# Designing a minibinder against an actinomycete MerR regulator

The target was a DNA-binding transcriptional regulator of the MerR family, from Actinomycetes.

Target sequence: MAWSTRELAELAGTTVNTVRYYHRVGLLEEPGRRSNGYKEYGPQELARLVRIRRLVELGVPLARIGSDGAVLPETLRQVDADLAADIERLNRARTGIAAILRGSAGLEGVCPESHPGPGAPRQPFSKPIGAGG

Starting minibinder: SNEGEEEAEAARLIKVLNKVDKKLESADRRIAIEGADEALRIFVKYMKKGNLRLALFTRDVVVDAMENPVVRDYVEEVLAKMAEVAQ

Modelled complex:
């Protein structure tokens, strides 16, 4: 089974330019070529691309992915710790919304401004979570 | 770290080049030339910044697009003019 670069990218749910970039940085080896000169990707290349894509989606930096798709366990622990911190932050946000809804169910319209009170702490959710590639 | 900044720049460039690719694939000669010009300007930008990785990546996009003879003719014309000025 052999694929063009476009077909490979489609099968892996990514773009041709993502594939080109992975070649440039050494994450994918250049494939063999057919007798007509076109690049020929096989199942091994697809599996490698899918693995890289999954790691990136988990938050693994490209620089921490080896040429064989290997990732050091310490890098994975670091990514896991980052995810755990994000989960805690999001749980606090859910708790905050639940409190607003509980108060809203009983006292609709009583308190239109929730922030400029001098003692109110600033929330740490000012920065959005970045999208994986 | 420097790795994170470079990776973020690469991700932004990929999004830009995806839009450029749509122009490069256009049957409309004017739009295809716009795409080629845009890609060449990006290439020159990264060459001037000394970012060889992103410059060479952008070059890969241009080279692949040169299978279209409209793009090839335009790119060759621009490169010939750049070589003339550089001497």
């Amino acid at each position: 089974m052999a694929w063009s670069t476009r077909e490979l990218a489609e099968l892996a749910g990514t773009t041709v330019n993502t594939v080109r970039y992975y070649h440039r940085v050494g994450l994918l080896e250049e494939p063999g070529r057919r007798s007509n000169g076109y690049k020929e990707y096989g199942p091994q290349e697809l599996a490698r691309l899918v693995r890289i894509r999954r790691l990136v989606e988990l938050g693994v930096p490209l620089a921490r992915i080896g040429s064989d798709g290997a990732v050091l366990p310490e890098t994975l622990r670091q990514v896991d710790a980052d995810l755990a911190a994000d989960i805690e932050r999001l749980n606090r946000a859910r708790t905050g919304i639940a409190a607003i809804l509980r108060g809203s169910a009983g006292l609709e319209g009583v308190c239109p401004e929730s922030h400029p009170g001098p003692g109110a702490p600033r929330q740490p959710f000012s920065k959005p979570i970045g999208a994986g590639g | 770290s420097n790795e994170g900044e470079e990776e973020a720049e690469a991700a932004r460039l990929i999004k830009v080049l995806n839009k450029v690719d749509k122009k490069l694939e256009s049957a409309d000669r004017r739009i295809a030339i716009e795409g080629a010009d845009e890609a060449l300007r990006i290439f020159v930008k990264y060459m001037k910044k000394g970012n060889l990785r992103l410059a060479l990546f952008t070059r890969d996009v241009v080279v692949d697009a040169m299978e279209n003879p409209v793009v090839r003719d335009y790119v060759e014309e621009v490169l010939a003019k750049m070589a003339e000025v550089a001497q």

Every structure and every effect on binding described here came from computational prediction, and none was measured.

## The surface around target Tyr21 and Arg20

The first design carried p.Phe57Tyr, and of the two, the starting binder was predicted to be far better than the variant. Phe57, in the binder's third helix, had rested against target Asn17, Arg20 and Tyr21. With tyrosine there, no reliable binding pose emerged. The only addition was a hydroxyl, which suggested that the ring's tip had little room or no suitable partner for a polar group.

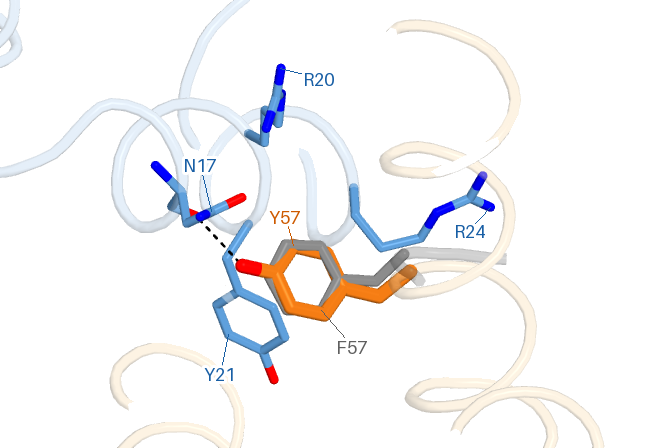
The p.Phe57Tyr site with target Asn17, Arg20, Tyr21 and Arg24, showing the old side chain in gray, the new one in orange and target residues in blue. Only one of the repeated predictions is pictured each time, with dashes for its possible hydrogen bonds; the discussion ignores those that don't recur across predictions.

With p.Ala10Gln, the modelled interaction lost a great deal of strength against the current lead, still the starting binder. Ala10, in the binder's first helix, had touched target Tyr21, whereas the variant could not be placed with confidence. A methyl group lets a helix lie close to an aromatic ring, and a longer, polar side chain may have spoiled that fit.

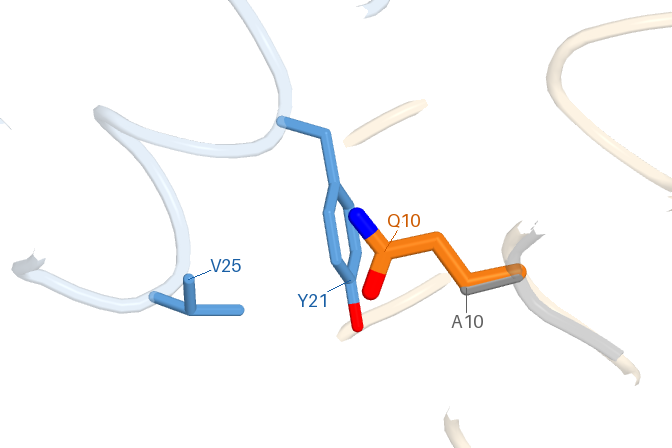
The p.Ala10Gln variant laid onto the earlier pose, with target Tyr21 and Val25.

In this binder, p.Asp64Phe sharply reduced predicted binding. Asp64, in the third helix, had lain against target Arg20 and formed a salt bridge with it, but the variant's pose was uncertain. Aromatic rings can stack on arginine, yet here a ring was apparently no replacement for a small, charged partner.

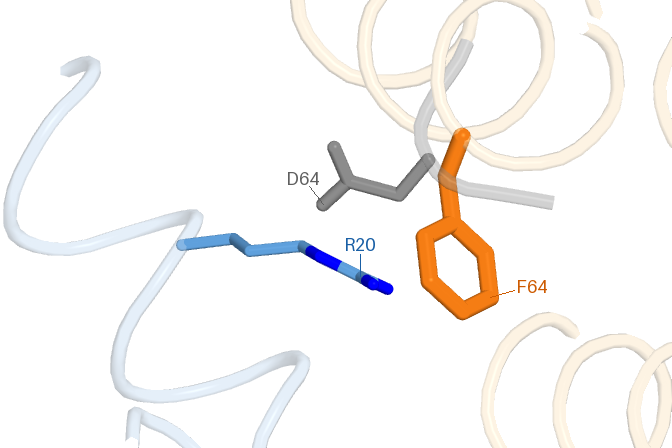
Close-up of p.Asp64Phe beside target Arg20.

## The backbone of target Leu62

The p.Glu7Val substitution seemed to hurt badly in the prediction. Glu7, in the binder's first helix, had packed against target Pro61 and Leu62 and hydrogen-bonded to the Leu62 backbone. The valine variant found no convincing pose. Valine has no side-chain atom able to accept a hydrogen bond, so the polar contact probably mattered more than the greasy neighbours would suggest.

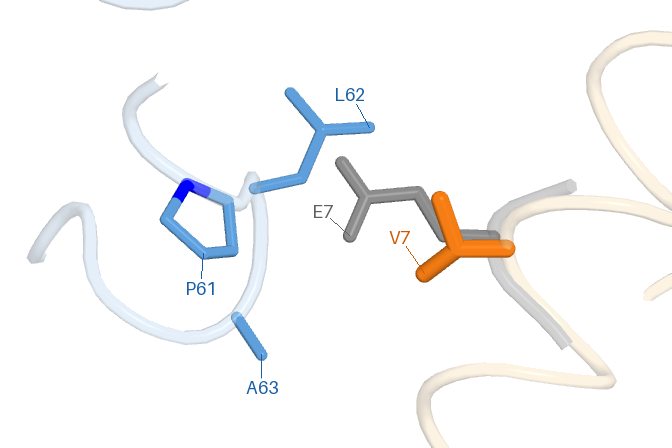
The p.Glu7Val variant laid onto the earlier pose, with target Pro61, Leu62 and Ala63.

## Along the binder's third helix

Introduced into the current lead, p.Asp64Asn produced a large loss in predicted binding. Where binder Asp64 had paired with target Arg20, there was again no dependable pose. This was a cleaner test than phenylalanine, because asparagine keeps nearly the same shape while dropping the charge. Together, the two designs pointed to the salt bridge as this position's main contribution.

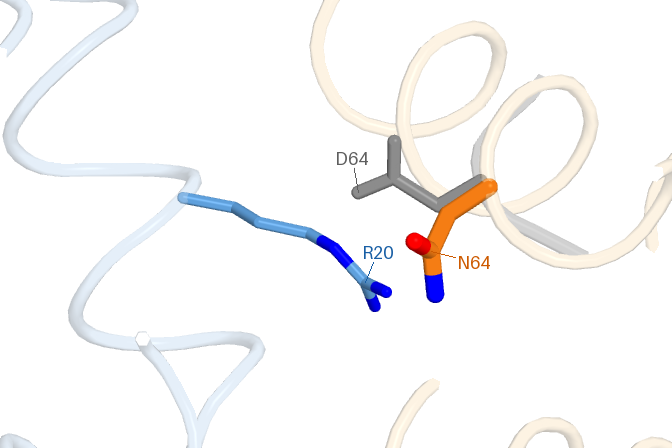
The p.Asp64Asn variant laid onto the earlier pose, with target Arg20.

Between the current lead and the p.Leu56Ile variant, the lead was the better predicted binder. Both side chains leaned on target Arg24. Elsewhere, binder Asn18 gained a hydrogen bond to target Thr15, while binder Arg53 lost its packing on target Tyr21. Isoleucine branches right beside the backbone and suits helices less well than leucine, which may have shifted the local fit.

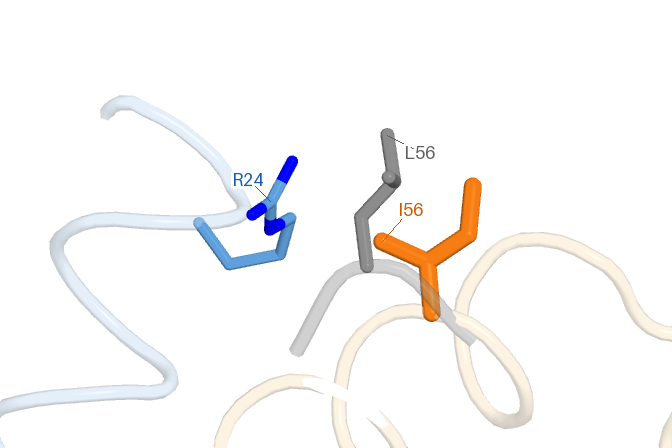
Close-up of p.Leu56Ile beside target Arg24.

The interaction made by the p.Met66Arg variant gained predicted strength over the current lead, and this design took its place. Neither methionine nor arginine at this third-helix position held a steady contact with the target. The adjacent binder residue, Glu67, did begin to pack against Tyr38 in a target loop. Any benefit was presumably indirect, and the contacts did not reveal how it arose.

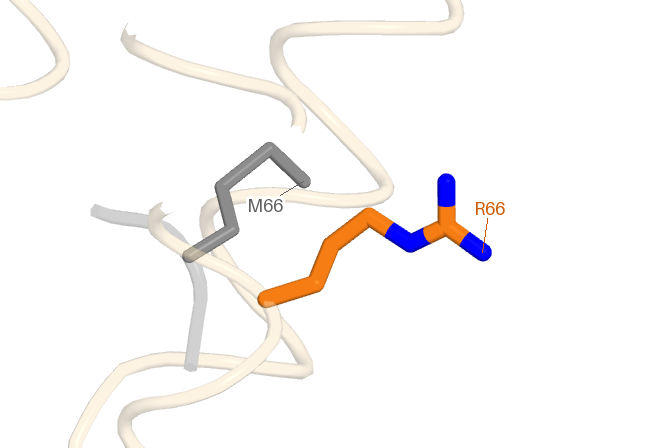
Close-up of p.Met66Arg, with no target residue near enough to be drawn.

In the new lead, p.Val61Glu greatly reduced computed binding. Binder Val61 had only grazed target Asn17 and Arg20, and the glutamate variant had no trustworthy pose. An acid near an arginine can look attractive, but the binder already had Asp60 and Asp64 on this stretch of helix. Another negative charge may have crowded them.

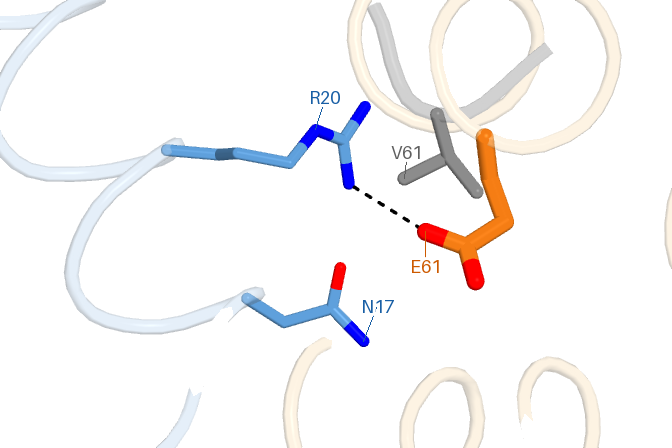
Close-up of p.Val61Glu with target Asn17 and Arg20.

## The patch at target Tyr21, Arg24 and Val25

The p.Arg53Val substitution seemed to help predicted binding, and it joined Arg66 in the current lead. Arg53, in the binder's third helix, had packed against target Tyr21 and Val25, whereas valine only brushed those two and Arg24. Since the gain came with less contact, a plausible explanation was the removal of a positive charge from a partly hydrophobic patch next to target Arg24.

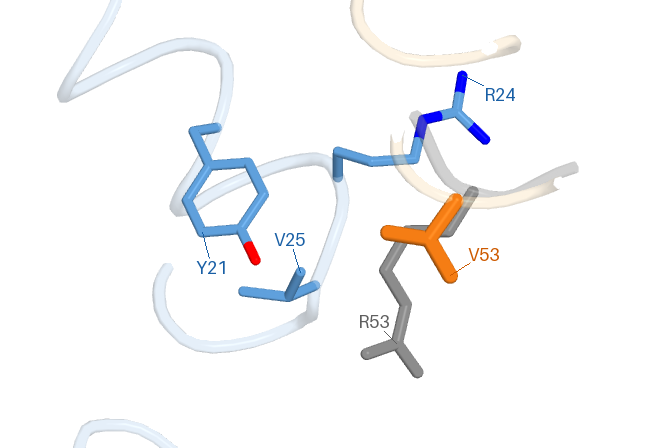
Close-up of p.Arg53Val with target Tyr21, Arg24 and Val25.

Placed in that lead, p.Leu54Tyr produced a loss in modelled binding. Binder Leu54 had made only glancing contact with target Tyr21, and tyrosine packed against it more fully. However, binder Asp21 lost its hydrogen bond to target Asn17. The larger ring may have gained its local contact by nudging the rest of the interface out of position.

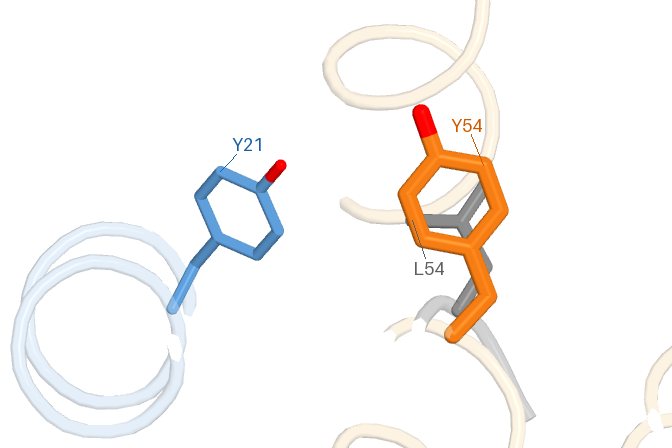
Close-up of p.Leu54Tyr beside target Tyr21.

Of the current lead and the p.Val61Asn variant, neither was predicted to be the better binder, so valine stayed. Where binder Val61 had skimmed target Asn17 and Arg20, asparagine hydrogen-bonded to both and packed against Arg20. Polar groups must give up bonds to water to make such contacts, which could explain the even trade. Unlike glutamate, this short, neutral side chain was tolerated.

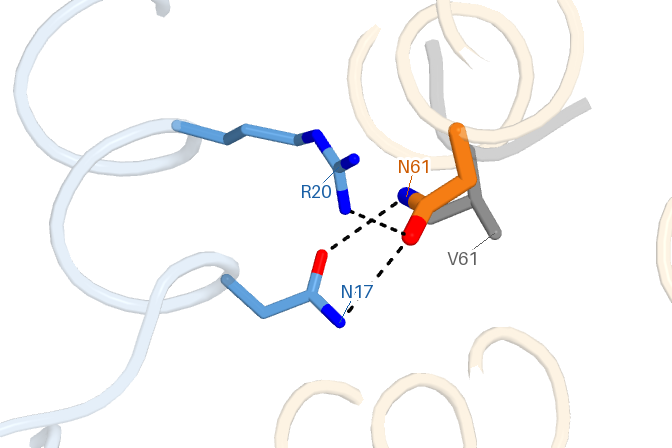
Close-up of p.Val61Asn with target Asn17 and Arg20.

With p.Ala10Arg, the predicted interaction lost strength against the current lead. Arginine kept alanine's contact with target Tyr21 and also reached target Leu62. Binder Val53 settled onto target Tyr21, and binder Glu3 traded its packing on target Ala63 for Pro61. Meanwhile, binder Glu7 stopped packing on target Leu62, and binder Ile14 came off target Tyr21.

The long side chain thus appeared to disturb the seating of the first helix. Both replacements for Ala10 were consistent with a preference for a small residue, although size alone could not explain why glutamine had fared worse against its own lead.

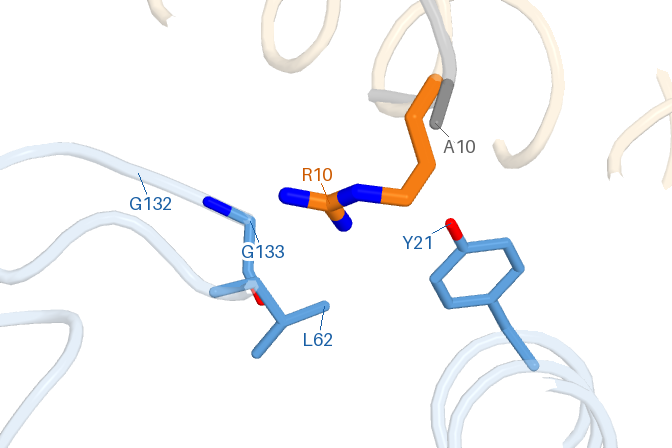
Close-up of p.Ala10Arg with target Tyr21, Leu62, Gly132 and Gly133.

In this binder, p.Leu56Phe did not appreciably alter predicted binding, and leucine was kept. Leucine had packed against target Arg24, while the ring scarcely reached it. Isoleucine had preserved that contact and still done worse, so the amount of packing on Arg24 did not account for these results. Branching next to the backbone, which leucine and phenylalanine both lack, was a likelier factor.

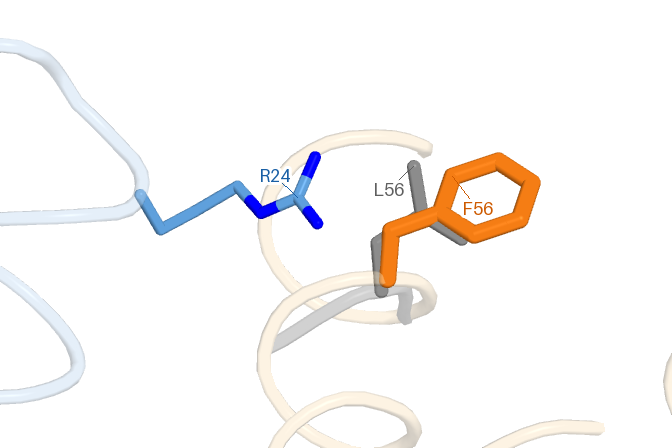
Close-up of p.Leu56Phe beside target Arg24.

The p.Val53Leu substitution seemed to do nothing for computed binding and was not carried forward. Leucine packed against target Arg24 and Val25, where valine had only lightly touched them and Tyr21. That two uncharged side chains of different reach performed alike supported the idea that the earlier gain came from removing binder Arg53.

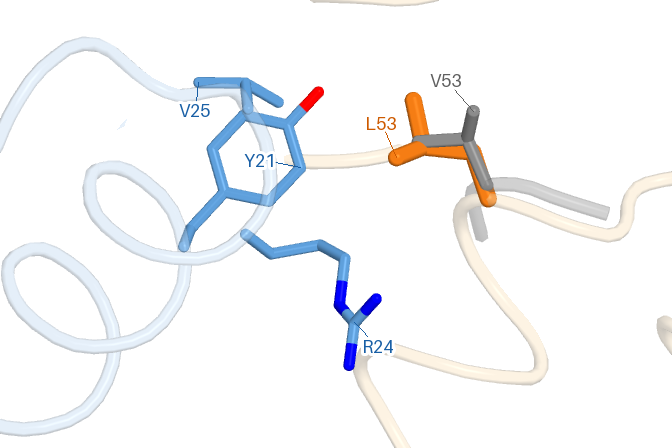
Close-up of p.Val53Leu with target Tyr21, Arg24 and Val25.

## Around target Asn17

Introduced into the current lead, p.Leu17Gln produced a loss in predicted binding. Leu17, in the binder's first helix, had hydrogen-bonded to target Asn17 through its backbone. Glutamine kept that bond and added packing on the same residue, so the contacts did not explain the decline. Leucine may have been supporting the binder's own hydrophobic packing, a job for which glutamine is poorly suited.

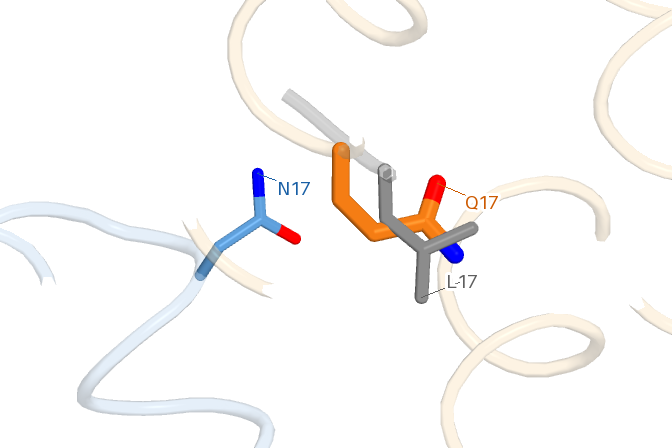
Close-up of the binder's p.Leu17Gln beside target Asn17.

Of the current lead and the p.Val61Asp variant, the lead was by far the better predicted binder. Aspartate formed a salt bridge with target Arg20, in place of valine's faint contacts with target Asn17 and Arg20. Yet the similarly shaped asparagine had been harmless, and both acids had now done very poorly, which implicated the charge. Binder Asp21 and Asp64 had been paired with Arg20 from the start, so a further acid may have added more repulsion than attraction.

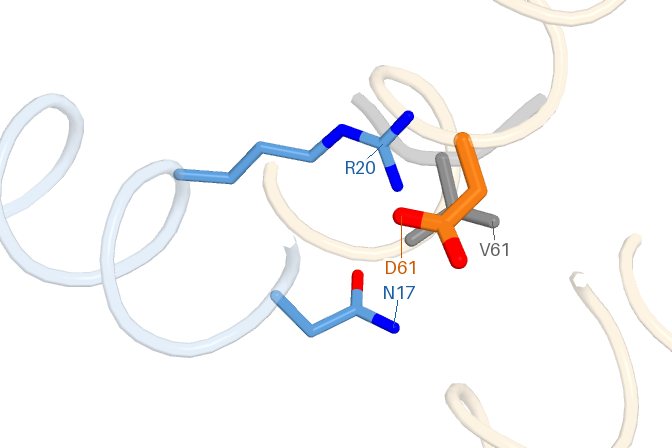
Close-up of p.Val61Asp with target Asn17 and Arg20.

The modelled interaction of the p.Leu17Tyr variant was much weaker than that of the current lead. The backbone hydrogen bond to target Asn17 survived once more, leaving no lost contact to blame. As both a polar amide and a bulky aromatic had done worse, the shape and hydrophobicity of binder Leu17 probably mattered to how the binder held itself together.

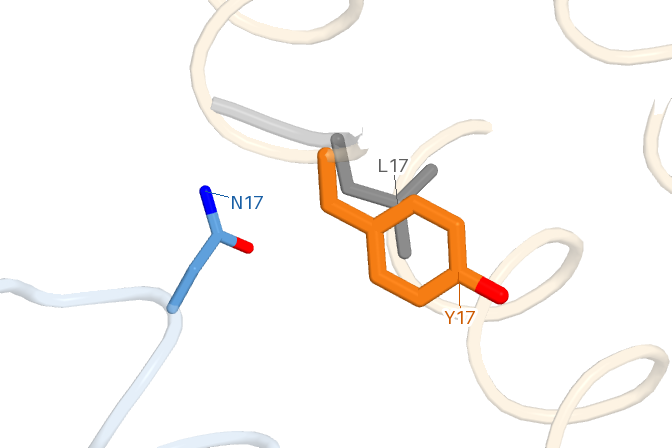
Close-up of the binder's p.Leu17Tyr beside target Asn17.

## The contacts at target Leu62 and Arg20

In this binder, p.Glu7Asp boosted predicted binding, and the variant became the current lead. Aspartate kept the hydrogen bond to the backbone of target Leu62 and the packing against that residue, but gave up glutamate's packing on target Pro61. Binder Glu3 now contacted Pro61, and binder Leu54 packed against target Tyr21.

The shorter side chain may have let the binder sit closer while keeping the carboxylate that valine had lacked.

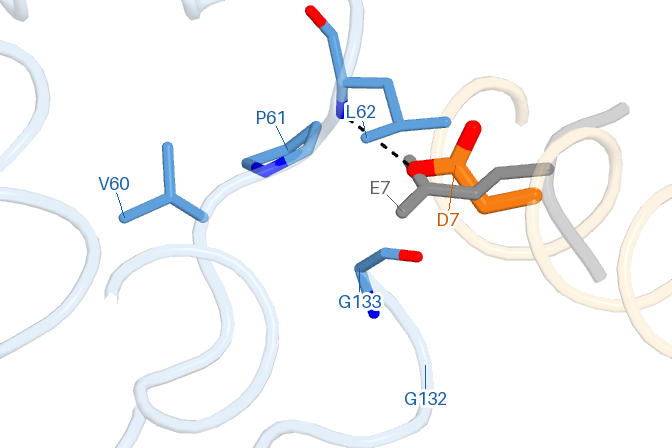
Close-up of p.Glu7Asp with target Val60, Pro61, Leu62, Gly132 and Gly133.

The p.Val61Gln substitution seemed to hurt predicted binding. In this lead, binder Val61 packed against target Arg20, and glutamine replaced that with a hydrogen bond. The salt bridge between binder Glu25 and target Arg6 disappeared, as did the packing of binder Leu56 on target Arg24 and of binder Asp64 on target Arg20. Given that asparagine had been tolerated, glutamine's extra length probably unsettled the surrounding contacts.

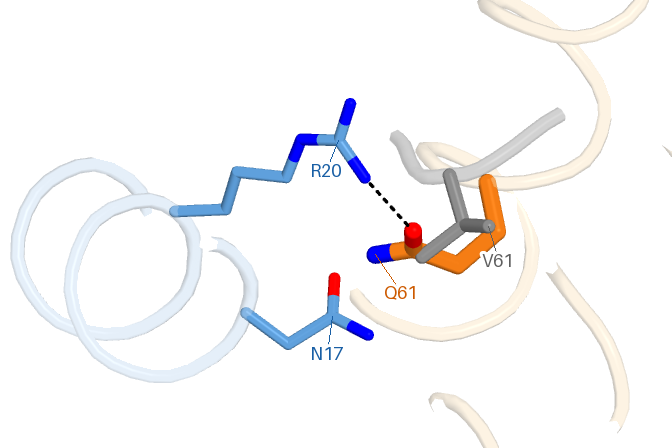
Close-up of p.Val61Gln with target Asn17 and Arg20.

## The whole interface

The best design combined p.Met66Arg, p.Arg53Val and p.Glu7Asp. It was predicted to bind far better than the starting binder, with a confidently modelled interface.

Final sequence: SNEGEEDAEAARLIKVLNKVDKKLESADRRIAIEGADEALRIFVKYMKKGNLVLALFTRDVVVDARENPVVRDYVEEVLAKMAEVAQ

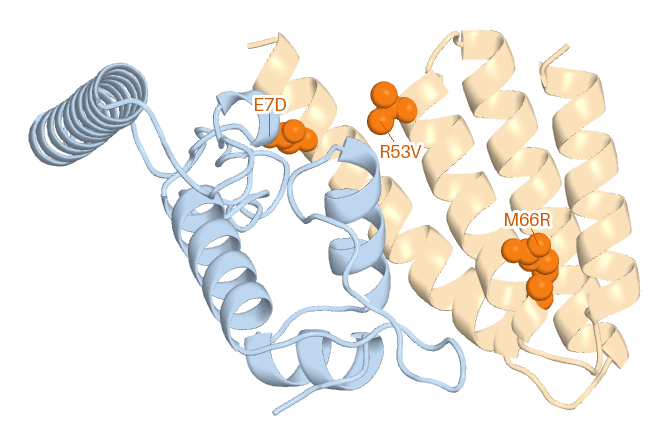
The final complex, with the target in pale blue, the binder in pale orange and the side chains that differ from the start as orange spheres.

The predictions favored a close, nonpolar fit around target Tyr21, provided by binder Ala10, Ile14, Leu54 and Phe57. Among the residues tried, position 10 did best with alanine, 54 with leucine and 57 with phenylalanine, where even an added hydroxyl was costly. Binder position 53 favored valine or leucine over arginine, and position 56 accepted leucine or phenylalanine more readily than isoleucine.

They also favored precisely placed acids. Binder position 7 did best with a short carboxylate bonded to the backbone of target Leu62, and position 64 needed aspartate's charge opposite target Arg20. Further salt bridges joined binder Glu3, Asp21, Glu25 and Asp60 to target Arg64, Arg20, Arg6 and Arg24, respectively, though those positions were never varied. Away from direct contact, the binder did better with leucine retained at 17 and arginine introduced at 66.

What the predictions discouraged was extra bulk beside target Tyr21 and another acid beside target Arg20. Binder position 61 was best left short and neutral, as valine or asparagine, since new polar contacts there brought no predicted gain.